Mutations in an antibody Fv against a DUF5348 domain-containing protein

The target was a DUF5348 domain-containing protein from Eubacteriales.

Target sequence: MKLGLCAEDAVTHNLTVVWTGLDAGELKEGEQLEIQVAGHWIEVELERDPDGGWSWRDLETGWSLKRTDVAPVSVRKIDA

Starting heavy chain (HC) and light chain (LC), each numbered sequentially: VH: QITLKESGPTLVKPTQTLTLTCTFSGFSLSDEGEEDSWIRQPPGKALEWLASIPLGDSKSYNPSLKSRLTVTKDTSKNQVVLTMTNMDPVDTATYYCARRLGGKSSYWGQGTLVTVSS VL: DIQMTQSPSSLSTSVGDRVTITCRASQDIDGWLAWYQQKPGKAPKLLIYDADNLASGVASRFSGSGSGTDFTFTISSLQPEDVATYFCQQVYDFTSTFGQGTKLEIK

In silico complex, binder last:
């Protein structure tokens, strides 16, 4: 299983992920994955906020977490 | 061929800030990615990882030293810079920079001995 | 963070002997582990990547095995030039931790 480390690109403000093994990519609005919060993996969907920021919407509860409130965060793909 | 070279002071006084520069010759040959790291080794002791920069703005730091470390990368100069604050004699070590390419290759500088002494 | 426990810390054996060194990770790292050789006064040299793949130009007497938490590095027949310190490195979670090293000597 690969882990991802998420960061915001300083120029584009897109979210990038570097995966174990050094593969890299961008996350897109609406992409679903798991993030680790307080030791627990939760399924989320990436949202673009109206102010141009990013949020994780918890797929079980529907609540959104500001990315910056939980950064840095480890990510992984669902069903990995 | 990729060559790495560490540069910076070899003698630092306690409490001072150490700044080390790693200069790369040759280019990254991997499309999969690269990770640049700083590692130190006290004389006769084990290797200790300090910090890494994978692709992008992502940075990782040794948790026990995180408050003292900053790593930056300037791709236009082919340089990676380590800053370590509040140096102490226990920080005396050989400091290496290294680059991993796609997991298959690992290139290391020759190392630079930094002595912290009054 | 992931702790790497390497054993033994030192080993003294004879030319031609089989050498076995182990690393144990504090959590499952799949196969994301590297093995290095370091000779006195030199930078480390990569021998094994992804737990069991020989790096380019490395002699076939070196091998690695394992997955999950338990990893083994083997020299099938020790040669005089293999006197060095050997260590593992986990490369799974971007904290890049090393084992404490194994100093290998010839009797």
């Amino acid at each position: 299983m690969k882990l991802g480390l998420c960061a915001e690109d300083a120029v584009t403000h897109n979210l990038t992920v570097v995966w174990t093994g050094l593969d890299a990519g961008e996350l897109k609005e609406g992409e679903q994955l798991e993030i680790q919060v307080a030791g627990h993996w939760i399924e989320v969907e990436l949202e673009r906020d109206p102010d141009g920021g990013w949020s994780w919407r918890d797929l079980e509860t529907g609540w959104s977490l500001k990315r910056t409130d939980v950064a840095p965060v480890s990510v992984r793909k669902i069903d990995a | 061929q990729i060559t790495l070279k560490e540069s910076g002071p070899t003698l630092v006084k306690p409490t001072q800030t150490l700044t080390l520069t790693c200069t790369f010759s040759g280019f990254s040959l991997s499309d999969e990615g690269e990770e640049d790291s700083w590692i130190r080794q006290p004389p006769g002791k084990a290797l200790e990882w300090l910090a890494s920069i994978p692709l992008g703005d992502s940075k990782s730091y040794n948790p026990s030293l995180k408050s003292r470390l900053t790593v930056t990368k300037d791709t236009s100069k082919n340089q990676v810079v380590l800053t370590m604050t509040n140096m102490d004699p226990v920080d005396t070590a050989t400091y290496y920079c290294a680059r991993r390419l796609g997991g298959k290759s690992s290139y290391w500088g020759q190392g630079t001995l930094v002595t912290v002494s009054s | 963070d992931i702790q790497m426990t390497q054993s033994p810390s030192s080993l003294s054996t004879s030319v031609g002997d089989r050498v076995t060194i182990t690393c144990r990770a504090s959590q499952d790292i799949d196969g994301w582990l590297a093995w290095y050789q370091q000779k006195p006064g030199k930078a480390p040299k990569l021998l094994i990547y992804d737990a069991d793949n020989l790096a380019s130009g490395v002699a076939s007497r070196f091998s690695g095995s394992g997955s999950g938490t338990d990893f083994t590095f083997t020299i099938s027949s020790l040669q005089p030039e293999d006197v060095a310190t050997y260590f593992c490195q986990q490369v799974y979670d971007f904290t890049s931790t090393f084992g404490q090293g194994t100093k290998l000597e010839i009797k």

All structures and all effects on binding were computational estimates rather than measurements.

Trial 1. For the variant combining HC L55W and HC S60W, predicted binding strength shrank. HC Leu55 had packed against target Ala24, while HC Ser60 had only grazed target Leu5. Neither tryptophan could be placed reliably, and the loss could not be assigned to either one. The starting design remained the baseline.

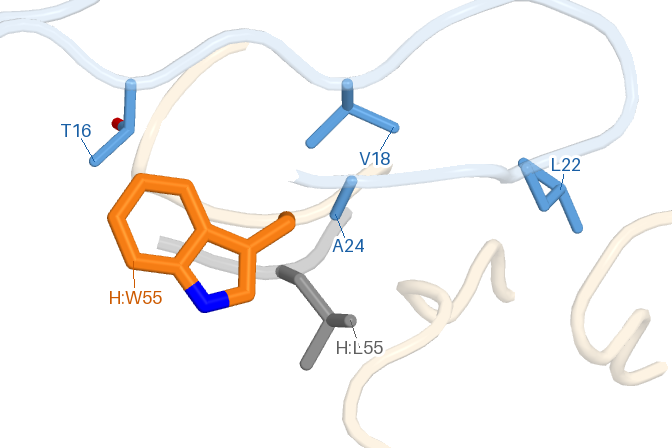
HC L55W, with the old side chain in gray, the new one in orange, and target Thr16, Val18, Leu22 and Ala24 in blue. Dashes in these pictures mark polar contacts in a single prediction; the text goes by what most predictions agree on, which may be fewer bonds.

Trial 2. The mutation LC W32H was predicted to destabilize binding. LC Trp32, in CDR-L1, had lain against target Lys2, Thr20 and Gly21. The position of the histidine was uncertain, but its smaller, more polar ring probably could not cover the same surface as the indole.

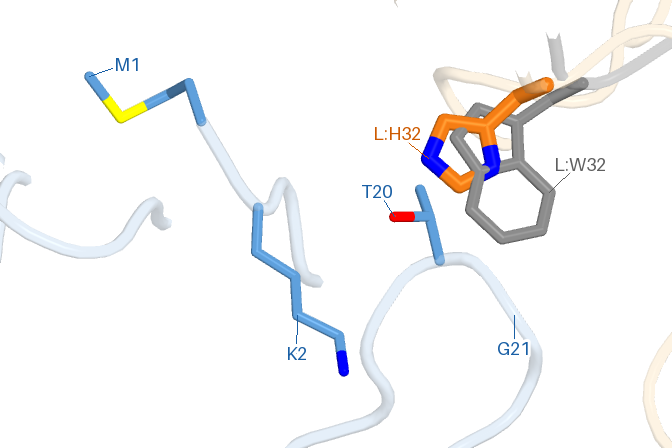
LC W32H beside target Met1, Lys2, Thr20 and Gly21.

Trial 3. Together, LC W32L and LC F94S greatly weakened the modelled interaction. Besides losing the tryptophan, this variant gave up a CDR-L3 phenylalanine that had nestled among target Leu3, Gly4, Leu5, Val18 and Trp19. Neither replacement had a well-defined position. Serine seemed a poor match for that nonpolar patch, although its effect was not isolated.

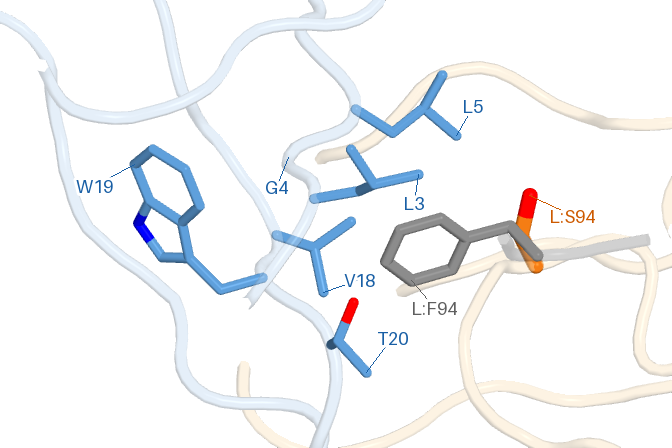
LC F94S, superimposed on the baseline pose, with target Leu3, Gly4, Leu5, Val18 and Trp19.

Trial 4. In silico, LC W32S lowered affinity for the target. No dependable structure emerged, but serine was presumably too short to reproduce the packing against target Lys2, Thr20 and Gly21. Like histidine, it pointed to a preference for a broad aromatic face here.

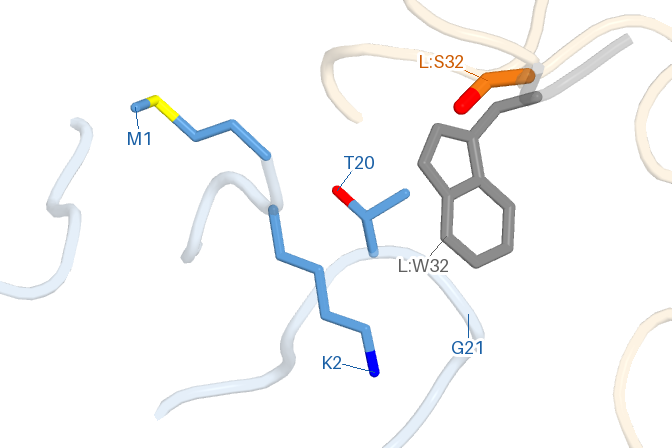
LC W32S, superimposed on the baseline pose, with target Met1, Lys2, Thr20 and Gly21.

Trial 5. Grafting HC S58I onto the baseline greatly improved its predicted grip on the target. In CDR-H2, the serine had packed only against target Leu5, whereas isoleucine also reached Val17, Val18 and Pro72. Burying a branched hydrocarbon in this hydrophobic patch probably accounted for the gain. Elsewhere, LC Tyr92 took over from LC Asp30 in hydrogen bonding to the target Met1 backbone, and also packed against that residue. This variant became the baseline.

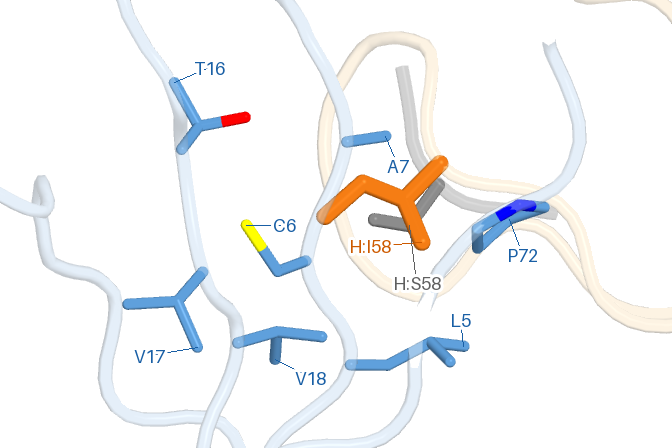
HC S58I among target Leu5, Ala7, Val17, Val18 and Pro72.

Trial 6. With HC L55Y, computed affinity fell sharply. In the baseline, this CDR-H2 leucine rested against target Val18 and Ala24, both natural partners for an aliphatic side chain. The tyrosine could not be located with confidence, so the contacts left the size of the loss unexplained.

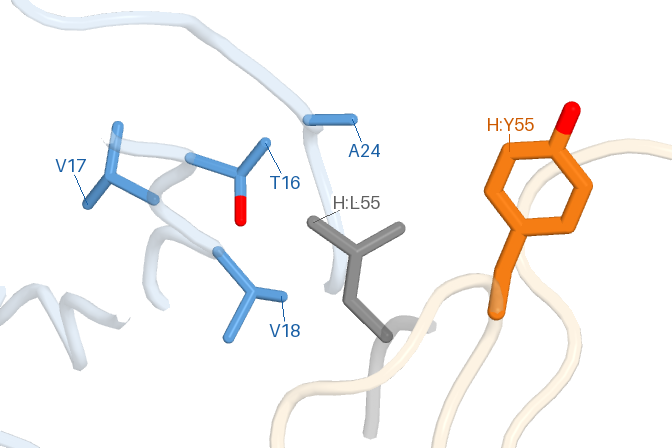
HC L55Y, superimposed on the baseline pose, with target Thr16, Val17, Val18 and Ala24.

Trial 7. For the LC D93A variant, predicted binding strength persisted at about the same level. Aspartate and alanine alike only brushed target Leu3, suggesting that the carboxylate at this CDR-L3 position contributed little. The baseline was unchanged.

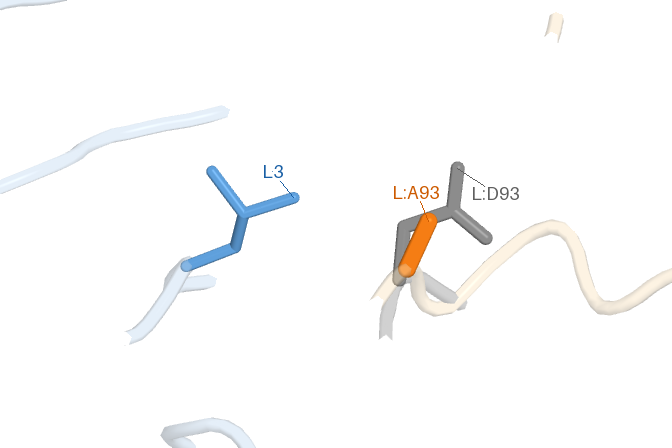
LC D93A near target Leu3.

Trial 8. The combination of HC P54F and LC D93A was predicted to stabilize binding. HC Pro54 had packed against target Val18, and phenylalanine extended that contact to Leu22, while LC Ala93 still scarcely met target Leu3. HC Ile58 gained packing against target Thr16, as did LC Phe94 against target Leu3, whereas HC Leu55 lost its packing against target Val18 and LC Tyr92 against target Met1. Because LC D93A alone had been neutral, the benefit probably came from the phenyl ring spanning neighboring hydrophobic side chains. Both mutations were carried forward.

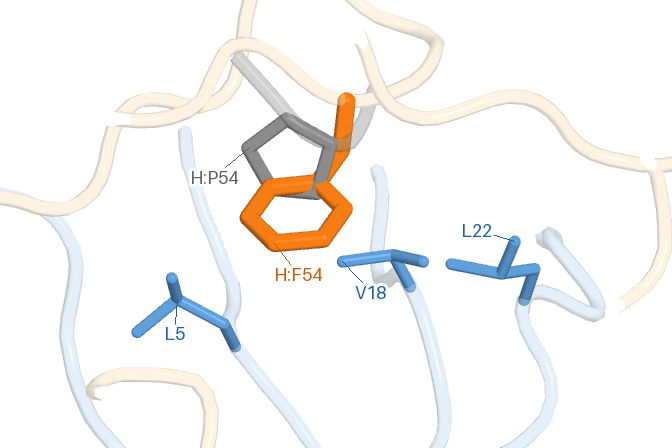
HC P54F with target Leu5, Val18 and Leu22.

Trial 9. HC L55W, this time on its own, left the modelled interaction essentially as it was. Leucine had contacted target Ala24, and tryptophan added Thr16 and Gly25 to no evident advantage, so leucine was retained. Bulk alone therefore seemed unlikely to explain the tyrosine result, although the baselines differed.

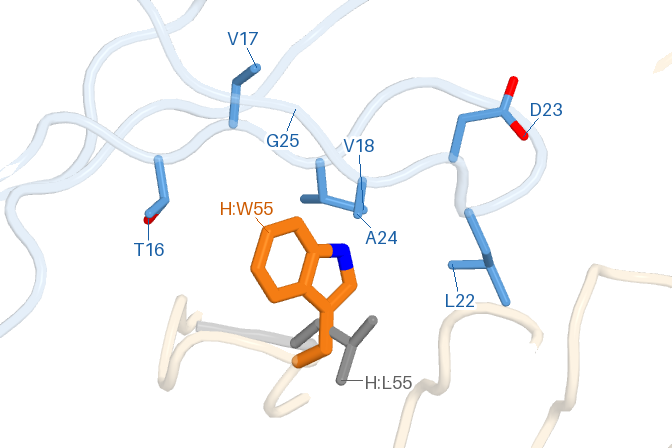
HC L55W alongside target Thr16, Val18, Ala24 and Gly25.

Trial 10. In silico, HC G56K raised affinity for the target. The CDR-H2 glycine had hardly reached target Thr16, whereas lysine formed a salt bridge with target Asp9. HC Leu55 also regained its packing against target Val18. A long side chain engaging a nearby acid plausibly supplied the gain, and the mutation joined the baseline.

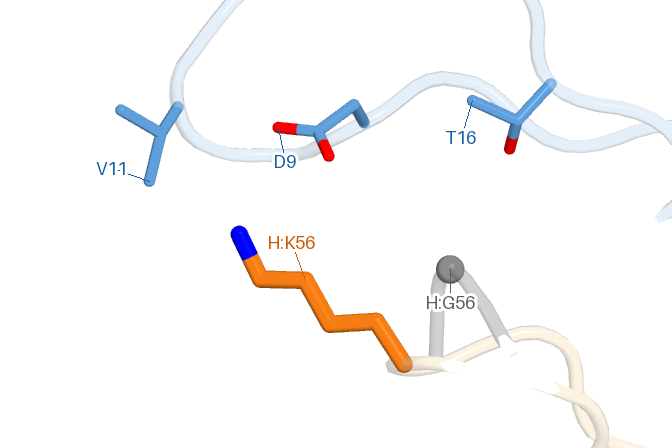
HC G56K with target Asp9, Val11 and Thr16.

Trial 11. Introducing HC F54L into the baseline loosened its predicted grip. Leucine kept the contact with target Val18 but not Leu22. In addition, HC Leu55 came away from target Val18 and Ala24, and HC Lys56 lost its salt bridge with target Asp9. The ring thus appeared both to provide reach and to help seat the adjoining residues.

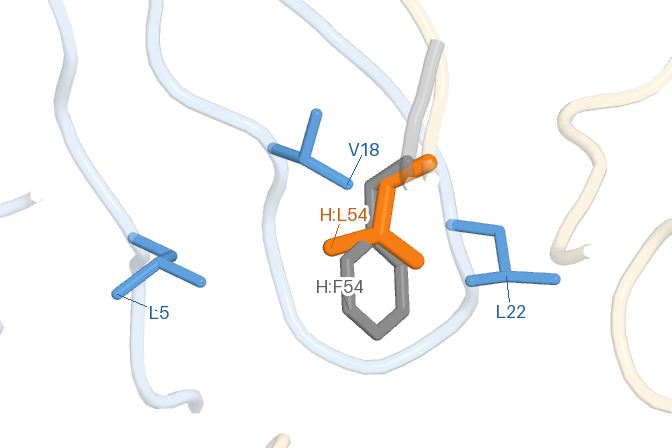
HC F54L facing target Leu5, Val18 and Leu22.

Trial 12. With LC A93L, computed affinity fell. Leucine, like alanine, made only marginal contact with target Leu3, so the larger hydrophobic side chain bought no additional packing. The contacts did not reveal why it fared worse.

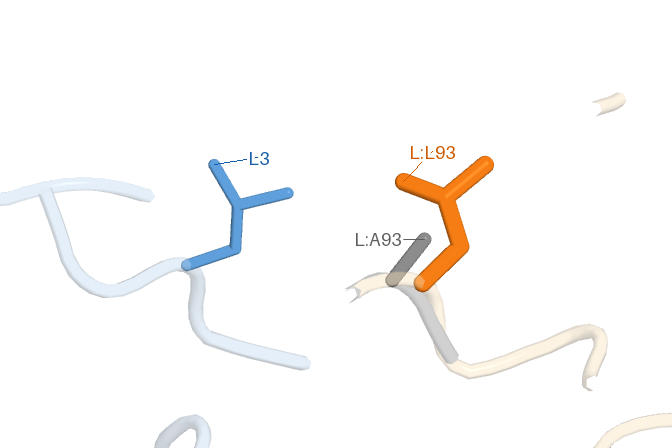
LC A93L near target Leu3.

Trial 13. For the variant carrying LC Y92I and LC F94N, predicted binding strength shrank greatly. Isoleucine still packed against target Leu3, but the tyrosine's hydrogen bonds to target Met1 and Thr20 were gone. Asparagine hydrogen bonded to target Ser74, yet kept only Leu5 from the patch that phenylalanine had covered. HC Phe54 picked up target Leu5, while HC Leu55, HC Ile58 and LC Trp32 lost target Val18, Val17 and Lys2, respectively. The new polar contact apparently could not offset these losses, though each mutation's share remained unknown.

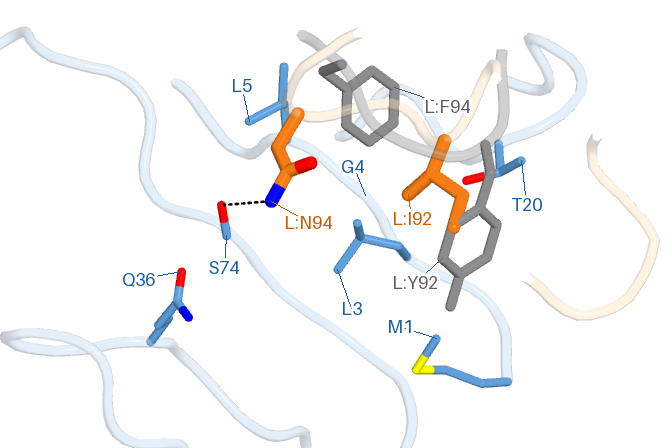
LC Y92I and LC F94N with target Met1, Leu3, Leu5, Thr20 and Ser74.

Trial 14. The pairing of HC R100T with LC Y92F was predicted to destabilize binding. HC Arg100, in CDR-H3, had packed against target Leu22, which the shorter threonine merely skimmed. LC Phe92 preserved the packing against target Leu3 and the backbone hydrogen bond to target Thr20 but, lacking a hydroxyl, lost the bond to the target Met1 backbone. Either change, or both, could have been responsible.

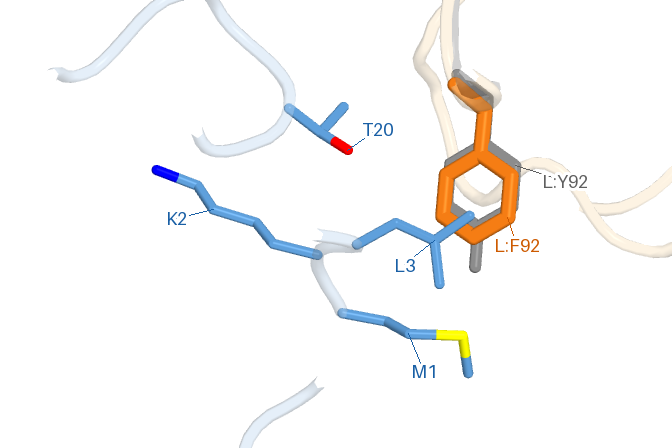
LC Y92F with target Met1, Lys2, Leu3 and Thr20.

Trial 15. LC V91L left the modelled interaction largely undisturbed. Both valine and leucine made only glancing contact with target Thr20, so lengthening this CDR-L3 side chain seemed to bury little extra target surface. Valine stayed in the baseline.

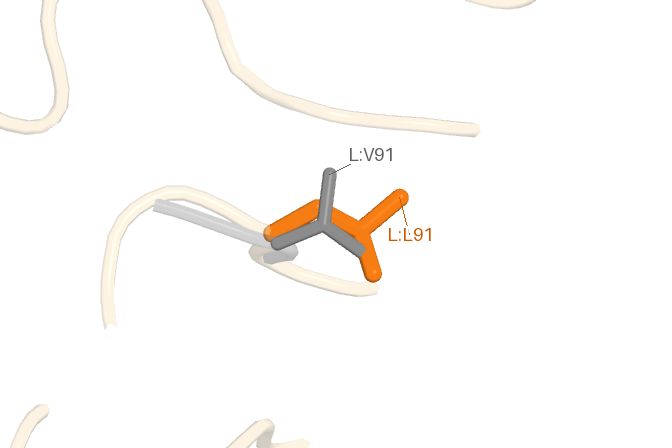
LC V91L, with no target residue close enough to be drawn.

Trial 16. In silico, HC G33R did not appreciably alter affinity. The CDR-H1 glycine had sat at the fringe of target Leu22, whereas arginine formed a salt bridge with target Asp23. The cost of desolvating the charges and ordering a flexible side chain may have cancelled the attraction. The mutation was not kept.

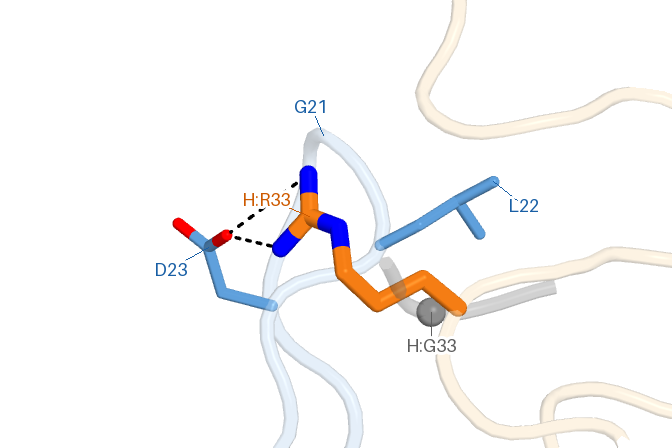
HC G33R with target Gly21, Leu22 and Asp23.

Trial 17. Grafting HC K56Y onto the baseline left its predicted grip about the same. Tyrosine exchanged the salt bridge with target Asp9 for packing against target Thr16, Ala24 and Gly25. LC Trp32 gained a hydrogen bond to the target Met1 backbone and LC Tyr92 packed against target Lys2, while HC Leu55 and HC Ile58 lost target Val18 and Ala7, respectively. These changes apparently balanced, suggesting that a positive charge was not essential here. Lysine was retained.

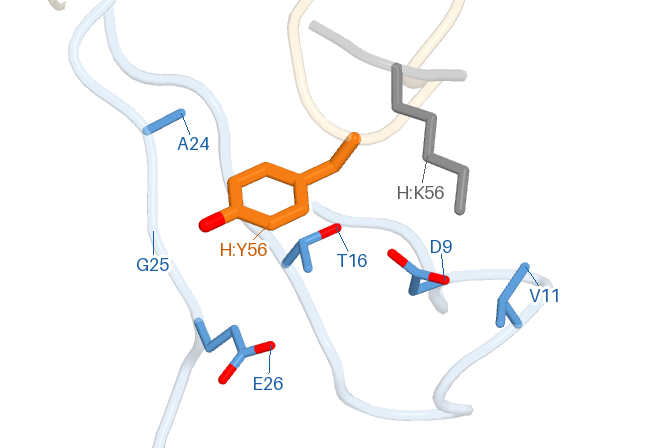
HC K56Y with target Asp9, Thr16, Ala24 and Gly25.

The best design was the baseline established in trial 10, carrying HC P54F, HC G56K, HC S58I and LC D93A. It was predicted to bind far better than the starting design, and its interface was modelled with confidence.

Final sequence: VH: QITLKESGPTLVKPTQTLTLTCTFSGFSLSDEGEEDSWIRQPPGKALEWLASIFLKDIKSYNPSLKSRLTVTKDTSKNQVVLTMTNMDPVDTATYYCARRLGGKSSYWGQGTLVTVSS VL: DIQMTQSPSSLSTSVGDRVTITCRASQDIDGWLAWYQQKPGKAPKLLIYDADNLASGVASRFSGSGSGTDFTFTISSLQPEDVATYFCQQVYAFTSTFGQGTKLEIK

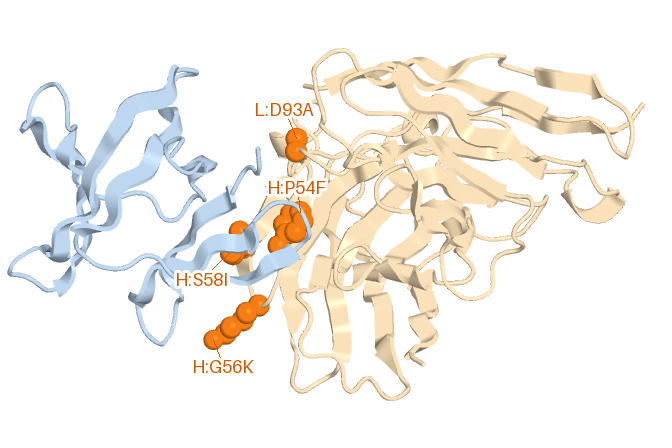
The whole final complex, with the target in pale blue, the binder in pale orange and the side chains that differ from the start as orange spheres.

Overall, the predictions favored hydrophobic coverage of the target surface around Leu5, Val18 and Leu22. On the heavy chain, this meant a branched aliphatic residue at position 58 and an aromatic ring at 54, supported at 56 by a side chain long enough to reach the target, whether lysine or tyrosine. Leucine sufficed at HC 55. On the light chain, they favored Trp32 against target Lys2, Thr20 and Gly21. They also favored keeping LC Tyr92 for its hydrogen bonds and LC Phe94 and HC Arg100 for their packing, although that evidence came only from paired mutations.

The predictions argued against smaller side chains at LC 32 and HC 54, tyrosine at HC 55, leucine at LC 93, and removing both CDR-L3 aromatic rings. Additional contacts did not always help, since neither a salt bridge from HC 33 nor broader packing from HC 55 improved predicted binding.